The target is the DNA polymerase III chi subunit, a HolC family protein from Francisellaceae.

Target sequence: MKVSFRILNSNIDEELMNYITDFVVKGYSPEKRVAILADKTLAKHIDEKLWKDGEDIFIPHFCAINSTEYDKYPNVPVFITDNMFLVLDHDLLINITNLPVNIAKKAPKEIIEIVDQKENRLAVSRKKYVYYKQLGIQPKHEKG

Starting nanobody, numbered sequentially along the chain: EVQLVESGGGLVQAGGSLRLSCVASGISFGTMPMAWYRQPPGNERDWVATIKRTGEMIADSVKGRFTVSRDNAKNTLYLQMNSLEPEDTATYYCWDKQNKIWGQGTLVTVSS

In silico complex, binder last:
């Protein structure tokens, strides 16, 4: 199980979303199951951006952010949600929430923690790092 | 009321063909993204095909055998399924991204 931190040079949400969508598009593989964990607002924006910006790029994806969608969603290469319990069975989990991923019982193969220059995200990134270290994981620090 | 209704499913021998239809009422498809999914018995609902204004994408497991198309004048999404195999047995659903709605499904059974 791998954990890495990617620290962006911007504090602008649009640039965060551009980074995430570009990362997912460039890394797309039909055999790789990718999850994006984000709050409801960011999850909706990422979903809309993948549909709109990807008119020439086809990334099968689905966004689940309400109870109906949590109970009934398809198997897709890219899954977007605000519900941490739905994302522990993927090959790659991209986390842009303010909480570490609870991996005590079940874990994805890889976690990428996205951190930008917003104060709240920077402040919580150290707590996330400590959490993973306490579980015996040595997180890597990567540049974009 | 917005509804999607799939049809065209049935029992077919391996190697056969079927064309599924998804007719929308209460909305116009326009150029909005639409998709086909399938749910094999006892399994998850898997992505099959997506169609957008600029083209389409087909899942690798059915590439070369299935094609997706639409007729905006008839407000209908199609899935052409050729060279059917028993593993294609599933309930097939269309999905409308704009309204986030599913159809009721149409069952396809492929016998060996």
């Amino acid at each position: 199980m791998k954990v890495s931190f990617r620290i962006l040079n911007s504090n602008i949400d649009e640039e965060l979303m551009n980074y995430i969508t570009d990362f997912v598009v460039k890394g797309y593989s039909p055999e790789k199951r990718v999850a994006i964990l984000a709050d409801k607002t960011l999850a909706k924006h990422i979903d809309e951006k993948l549909w709109k910006d990807g008119e020439d790029i086809f990334i099968p994806h689905f966004c689940a952010i309400n109870s109906t969608e949590y109970d009934k969603y398809p198997n897709v290469p890219v899954f977007i949600t605000d519900n941490m319990f739905l994302v522990l069975d993927h090959d790659l989990l991209i986390n842009i929430t303010n909480l570490p991923v609870n991996i005590a019982k079940k874990a994805p193969k890889e976690i990428i923690e996205i951190v930008d220059q917003k104060e709240n995200r920077l402040a919580v990134s150290r707590k996330k790092y400590v959490y993973y270290k306490q579980l015996g994981i040595q997180p890597k620090h990567e540049k974009g | 009321e917005v509804q999607l209704v799939e049809s065209g499913g049935g029992l077919v021998q391996a190697g056969g063909s079927l064309r599924l239809s998804c007719v929308a009422s209460g909305i116009s498809f326009g150029t909005m993204p639409m998709a086909w999914y399938r749910q094999p018995p006892g399994n998850e609902r898997d992505w099959v095909a997506t169609i957008k204004r600029t083209g389409e994408m087909i899942a690798d497991s059915v590439k070369g055998r299935f094609t997706v198309s639409r007729d905006n004048a008839k407000n209908t999404l199609y899935l052409q399924m050729n060279s059917l195999e028993p593993e294609d047995t599933a309930t097939y659903y269309c999905w409308d991204k704009q309204n986030k709605i599913w159809g009721q499904g149409t069952l396809v059974t492929v016998s060996s």

All structures and binding effects described here are computed predictions, not experimental measurements.

Taken as a pair, p.Arg53Met/p.Gly55Ala is predicted to make the nanobody bind less tightly than the starting design, which is the first reference. In CDR2, Arg53 has no stable target contact and Gly55 only grazes target Phe58. The variant cannot be placed reliably on the target, and these sparse contacts do not explain why.

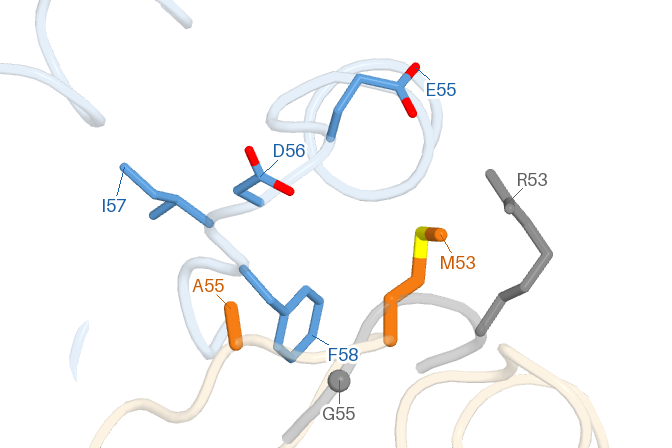
Binder p.Arg53Met/p.Gly55Ala with target Glu55, Asp56, Ile57 and Phe58; old side chains are gray, new ones orange and target residues blue. Dashes in these pictures mark polar contacts in a single prediction; the description keeps to bonds found in a majority of the models.

When p.Lys97Phe is introduced into the starting design, the predicted complex is weaker. Lys97 in CDR3 lies against target Trp51, whereas the phenylalanine variant has no dependable binding mode. An aromatic neighbor evidently does not guarantee that a ring will fit, and the lysine's flexibility or charge may be needed.

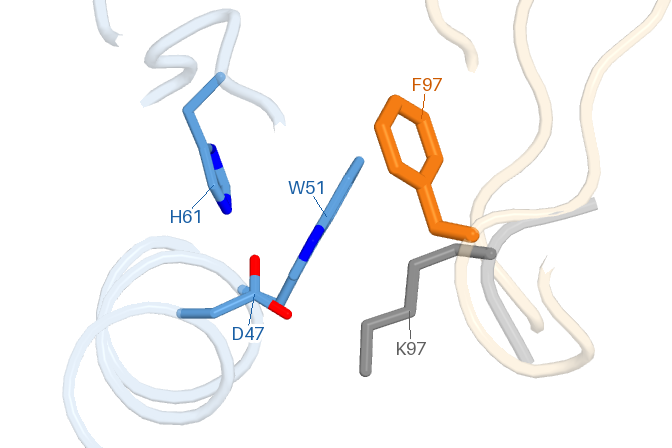
Binder p.Lys97Phe, overlaid on the reference pose, with target Asp47, Trp51 and His61.

Under p.Pro33Gln, the modelled affinity moves downward. Pro33 in CDR1 also rests on target Trp51, and with glutamine the binder's placement becomes uncertain. A flexible, polar side chain is probably a poorer partner for the indole than a compact ring.

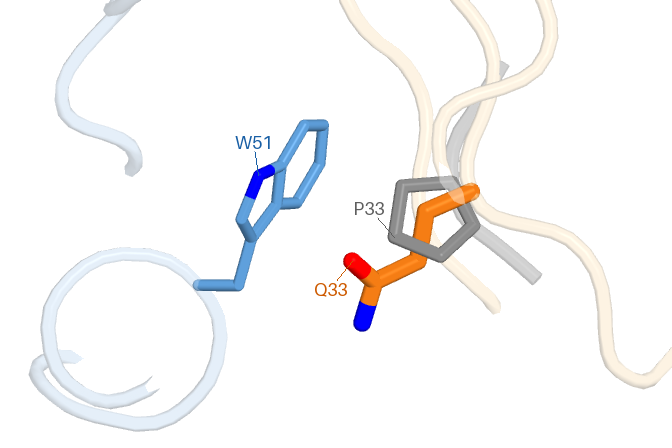
Binder p.Pro33Gln with target Trp51.

Variant p.Phe29Val/p.Pro33Tyr shows a predicted gain in affinity and becomes the reference. Neither residue at CDR1 position 29 makes lasting contact with the target. Tyr33 keeps the contact with target Trp51, and binder Lys52 gains a hydrogen bond to that tryptophan's backbone. Aromatic packing is a plausible contributor, but the round does not separate the two changes.

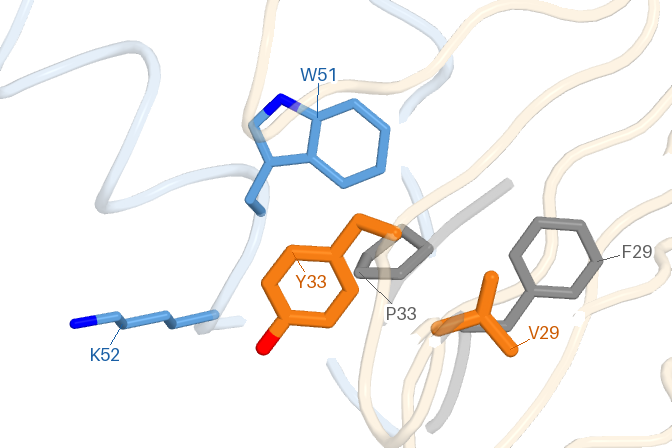
Binder p.Phe29Val/p.Pro33Tyr with target Trp51 and Lys52.

Taken together, p.Lys52Thr/p.Lys97Arg gives a variant expected to bind far less tightly than the reference. Binder Lys52 in CDR2 lies along target Trp51 and Phe58 and supplies the backbone hydrogen bond, while Lys97 also touches Trp51. No reliable complex emerges for the variant. Threonine has less reach, and arginine keeps the charge in a bulkier group, so either could be responsible.

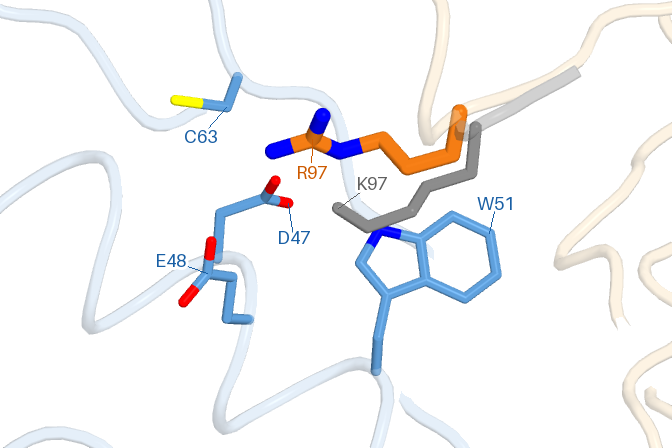
Binder p.Lys97Arg, overlaid on the reference pose, with target Asp47, Glu48, Trp51 and Cys63.

When p.Lys100Tyr is introduced, the modelled complex is tighter, and the change is carried forward. Lys100 in CDR3 forms a salt bridge with target Glu69. Tyr100 instead packs against target Phe62, Cys63 and Glu69, and hydrogen-bonds to Asp47 and the Cys63 backbone. A broad ring with a polar tip appears to outweigh both the lost ion pair and a lost contact between binder Met57 and target Pro60.

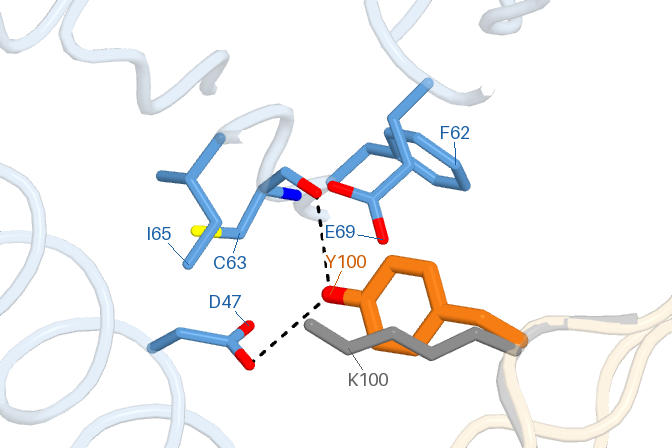
Binder p.Lys100Tyr with target Asp47, Phe62, Cys63, Ile65 and Glu69.

Under p.Lys97Phe/p.Tyr100Gln, the predicted affinity falls sharply. In the current reference, Lys97 forms salt bridges with target Asp47 and Glu48 as well as touching Trp51. Phenylalanine cannot form these, and glutamine at 100 lacks the ring that covers target Phe62 and Cys63. The variant's position is unresolved, and both changes may contribute.

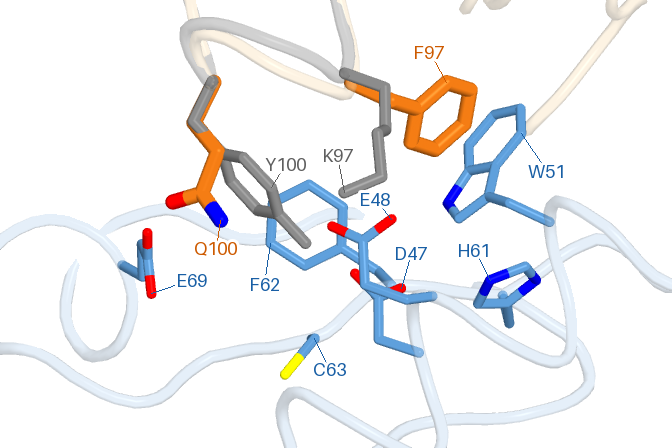
Binder p.Lys97Phe/p.Tyr100Gln, overlaid on the reference pose, with target Asp47, Glu48, Trp51, Phe62, Cys63 and Glu69.

Variant p.Thr54Val/p.Tyr100Leu registers a computed loss in affinity. Thr54 in CDR2 has no persistent contact, and valine only brushes target Glu55. Leu100 retains a marginal contact with target Glu69 but none of the tyrosine's hydrogen bonds or packing on Phe62 and Cys63. This suggests that hydrophobicity alone is insufficient at 100, although an effect of Val54 is not excluded.

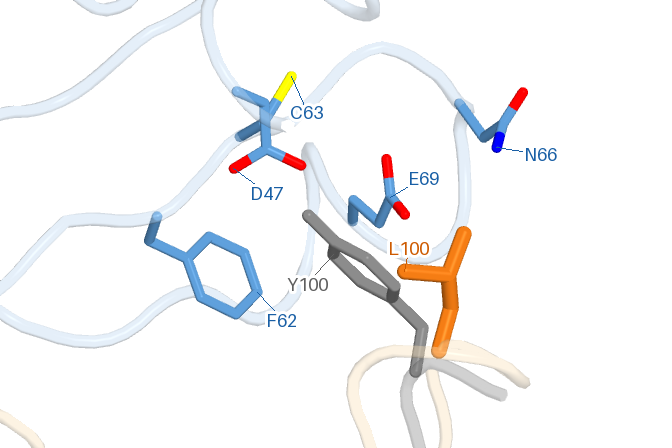
Binder p.Tyr100Leu with target Asp47, Phe62, Cys63, Asn66 and Glu69.

Taken alone, the p.Thr31Glu variant is predicted to bind less tightly than the reference. Neither threonine nor glutamate at this CDR1 position engages the target consistently, so direct contacts do not account for the result. Added negative charge may be unfavorable toward a binding site that contains several acidic residues.

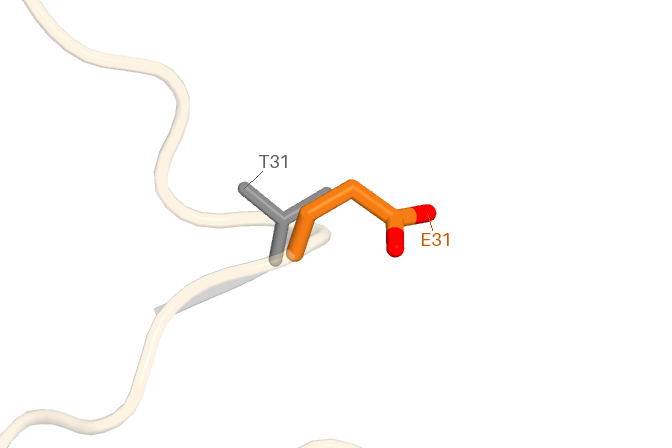
Binder p.Thr31Glu, with no target residue close enough to be drawn.

When p.Tyr33Gln/p.Trp95Tyr is introduced, the predicted complex is much weaker. Tyr33 contacts target Trp51, and Trp95 in CDR3 spans target Trp51 and Phe62. The variant loses one ring, shrinks the other and has no well-defined pose. Reduced coverage of Trp51 is a likely cause, though the share of each change is unknown.

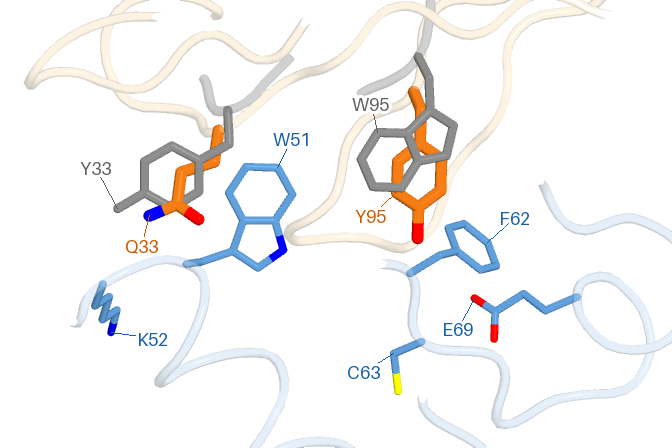
Binder p.Tyr33Gln/p.Trp95Tyr with target Trp51, Lys52, Phe62, Cys63 and Glu69.

Under p.Met57Tyr, the modelled affinity rises substantially, and this variant becomes the reference. Met57 in CDR2 packs only against target Phe58. Tyr57 keeps that contact, extends to target Ile57 and hydrogen-bonds to the backbone of target Glu55. Tyrosine seems suited to this loop because it can meet both nonpolar side chains and an exposed main chain.

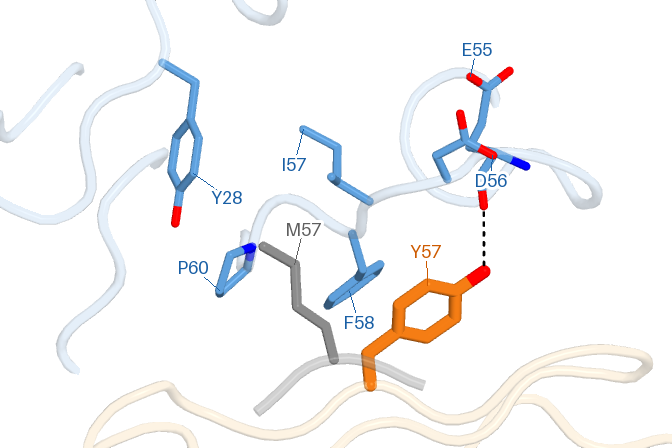
Binder p.Met57Tyr with target Tyr28, Glu55, Asp56, Ile57, Phe58 and Pro60.

Variant p.Lys97Phe/p.Tyr100Asp shows a large predicted loss in affinity and no trustworthy binding mode. It removes the charge that pairs Lys97 with target Glu48, along with the Tyr100 ring. Aspartate also brings a negative charge to a position bordered by target Asp47 and Glu69, so repulsion may compound the lost contacts.

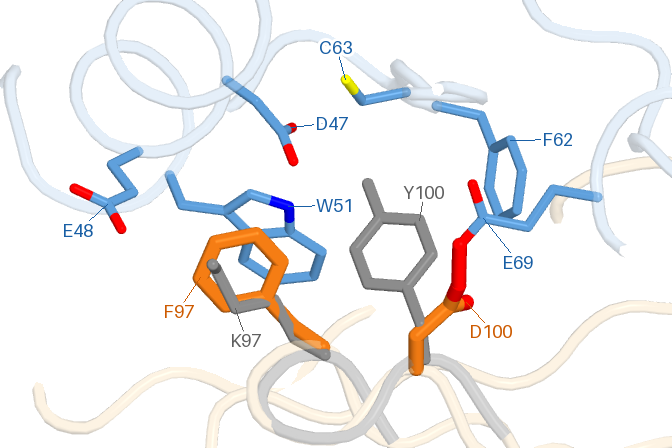
Binder p.Lys97Phe/p.Tyr100Asp with target Asp47, Glu48, Trp51, Phe62, Cys63 and Glu69.

Taken as a pair, p.Tyr57Glu/p.Tyr100Asp is expected to make the nanobody bind far less tightly than the reference. Both tyrosines combine packing with hydrogen bonding, at target Glu55 to Phe58 and around target Cys63, respectively. With carboxylates in their place, the complex cannot be modelled with confidence. Lost ring surface and repulsion from nearby target acids are plausible at either site.

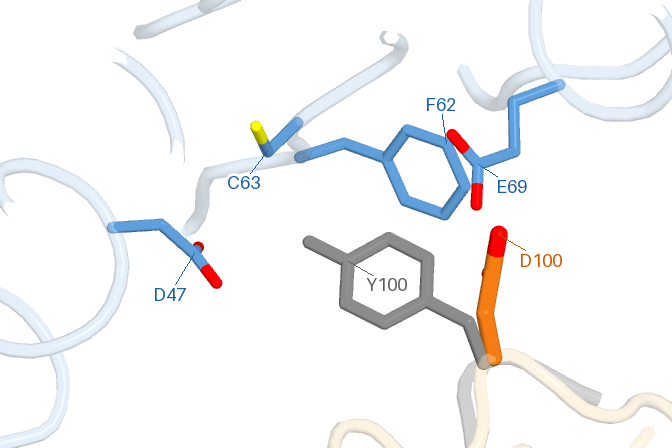
Binder p.Tyr100Asp, overlaid on the reference pose, with target Asp47, Phe62, Cys63 and Glu69.

When p.Thr54Ser is introduced, the predicted complex is essentially no different, and the reference is retained. Thr54 now lightly touches target Asp53 and Gly54. Serine forms a hydrogen bond with Asp53, but binder Lys52 loses its packing on target Phe58. The two effects may cancel, or a hydrogen bond at this edge may simply be worth little.

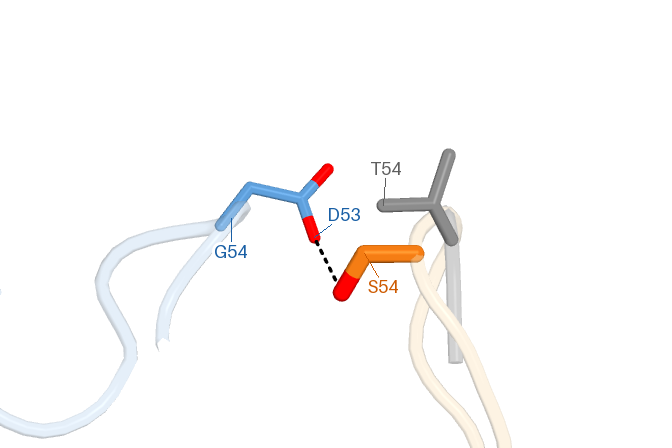
Binder p.Thr54Ser with target Asp53 and Gly54.

Under p.Lys97Met, the computed affinity drops steeply, and the binder has no reliable placement. Methionine resembles lysine in length and flexibility and could in principle still lie against target Trp51, but it cannot form the salt bridge with target Glu48. Together with the phenylalanine result, this points to the positive charge as an important feature of Lys97.

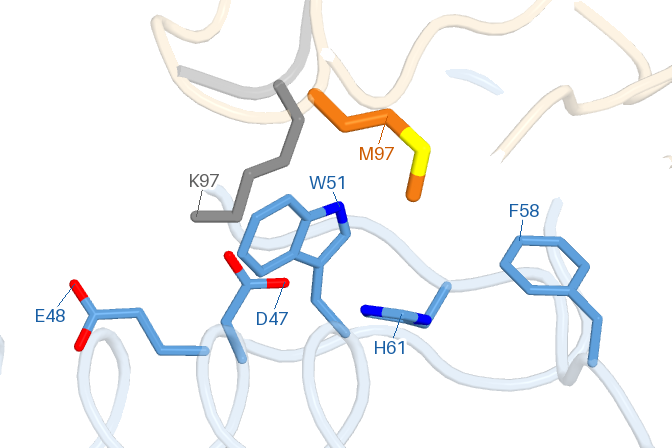
Binder p.Lys97Met with target Asp47, Glu48, Trp51, Phe58 and His61.

Variant p.Thr50Trp/p.Tyr57Trp gives a large modelled loss in affinity. Thr50 in CDR2 touches target Trp51 and Phe58, whereas Trp50 contacts Phe58 and His61 and leaves Trp51. Trp57 keeps target Phe58 but loses target Ile57 and the hydrogen bond to the Glu55 backbone. The larger rings apparently displace useful contacts, although neither change is tested alone.

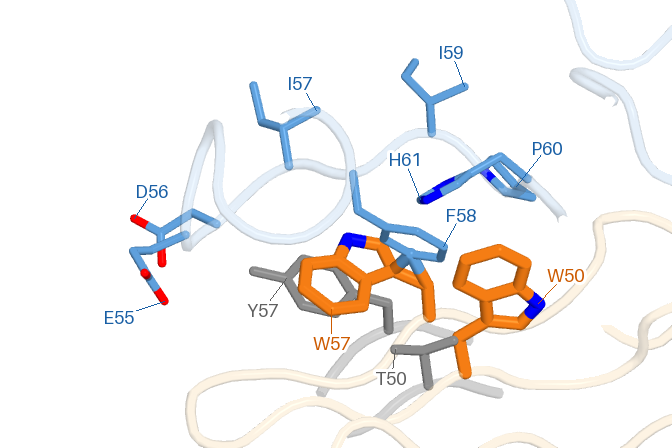
Binder p.Thr50Trp/p.Tyr57Trp with target Glu55, Ile57, Phe58, Pro60 and His61.

Taken together, p.Tyr33Glu/p.Tyr57Glu gives a variant predicted to bind far less tightly than the reference. Here Tyr33 packs on target Trp51 and hydrogen-bonds to Asp53, while Tyr57 engages target Glu55, Ile57 and Phe58. The variant yields no credible pose. Glutamates probably cover these side chains poorly and may be repelled by the acidic loop, but their effects cannot be separated.

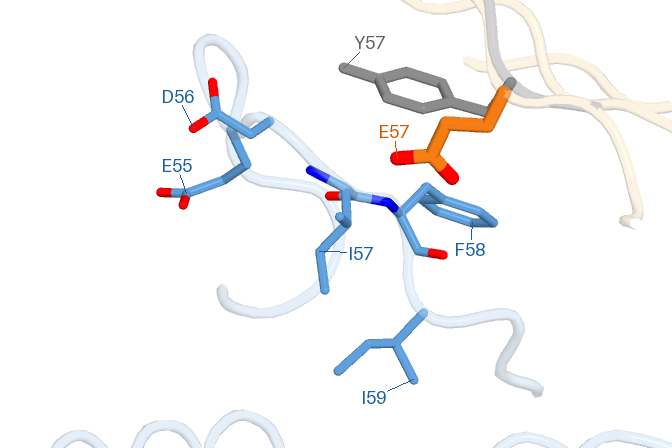
Binder p.Tyr57Glu, overlaid on the reference pose, with target Glu55, Asp56, Ile57, Phe58 and Ile59.

The best design carries p.Phe29Val/p.Pro33Tyr/p.Met57Tyr/p.Lys100Tyr. It is predicted to bind far better than the starting nanobody, and its interface is modelled with confidence.

Final sequence: EVQLVESGGGLVQAGGSLRLSCVASGISVGTMYMAWYRQPPGNERDWVATIKRTGEYIADSVKGRFTVSRDNAKNTLYLQMNSLEPEDTATYYCWDKQNYIWGQGTLVTVSS

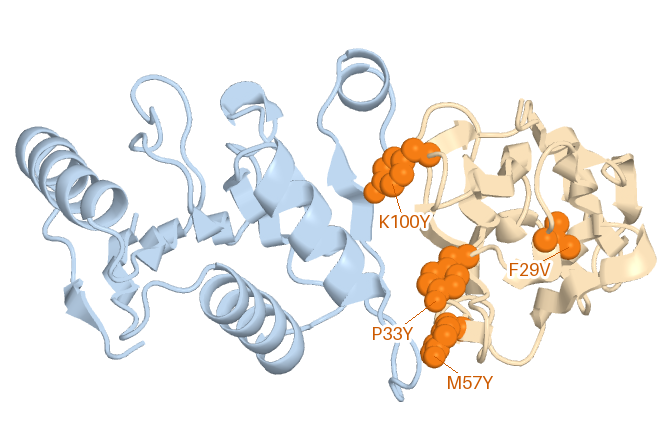
The whole final complex, with the target pale blue, the binder pale orange and side chains that differ from the start as orange spheres.

The predictions favor a binder that covers target Trp51, Phe58 and Phe62 while satisfying the acidic residues and backbone groups around them. Binder Tyr33, Thr50, Lys52, Trp95 and Lys97 surround Trp51. Tyrosine is favored at 57 and 100, where single changes support a ring that both packs and hydrogen-bonds. It plausibly plays the same role at 33, although it arrives there together with Val29. Position 97 favors lysine, whose chain meets target Trp51 and whose charge pairs with target Glu48. A small residue at 50, lysine at 52 and tryptophan at 95 are best retained, on evidence from paired changes only. Position 54 accepts threonine or serine.

The framework supplies the rest of the modelled interface and is not varied. Binder Trp47 packs on target Phe58 and Pro60, and Trp102 on target Phe62, Lys72 and Pro74. Binder Tyr37 and Glu44 to Asp46 engage target Pro74 and Asn75, although binder Arg45 sits near the like charge of target Lys72.

The predictions disfavor uncharged replacements for Lys97, glutamine at 33, non-aromatic residues in place of Tyr100, and tryptophans at 50 and 57 together. Every variant that adds an acidic residue, at 31, 33, 57 or 100, is also predicted to bind more weakly than its reference.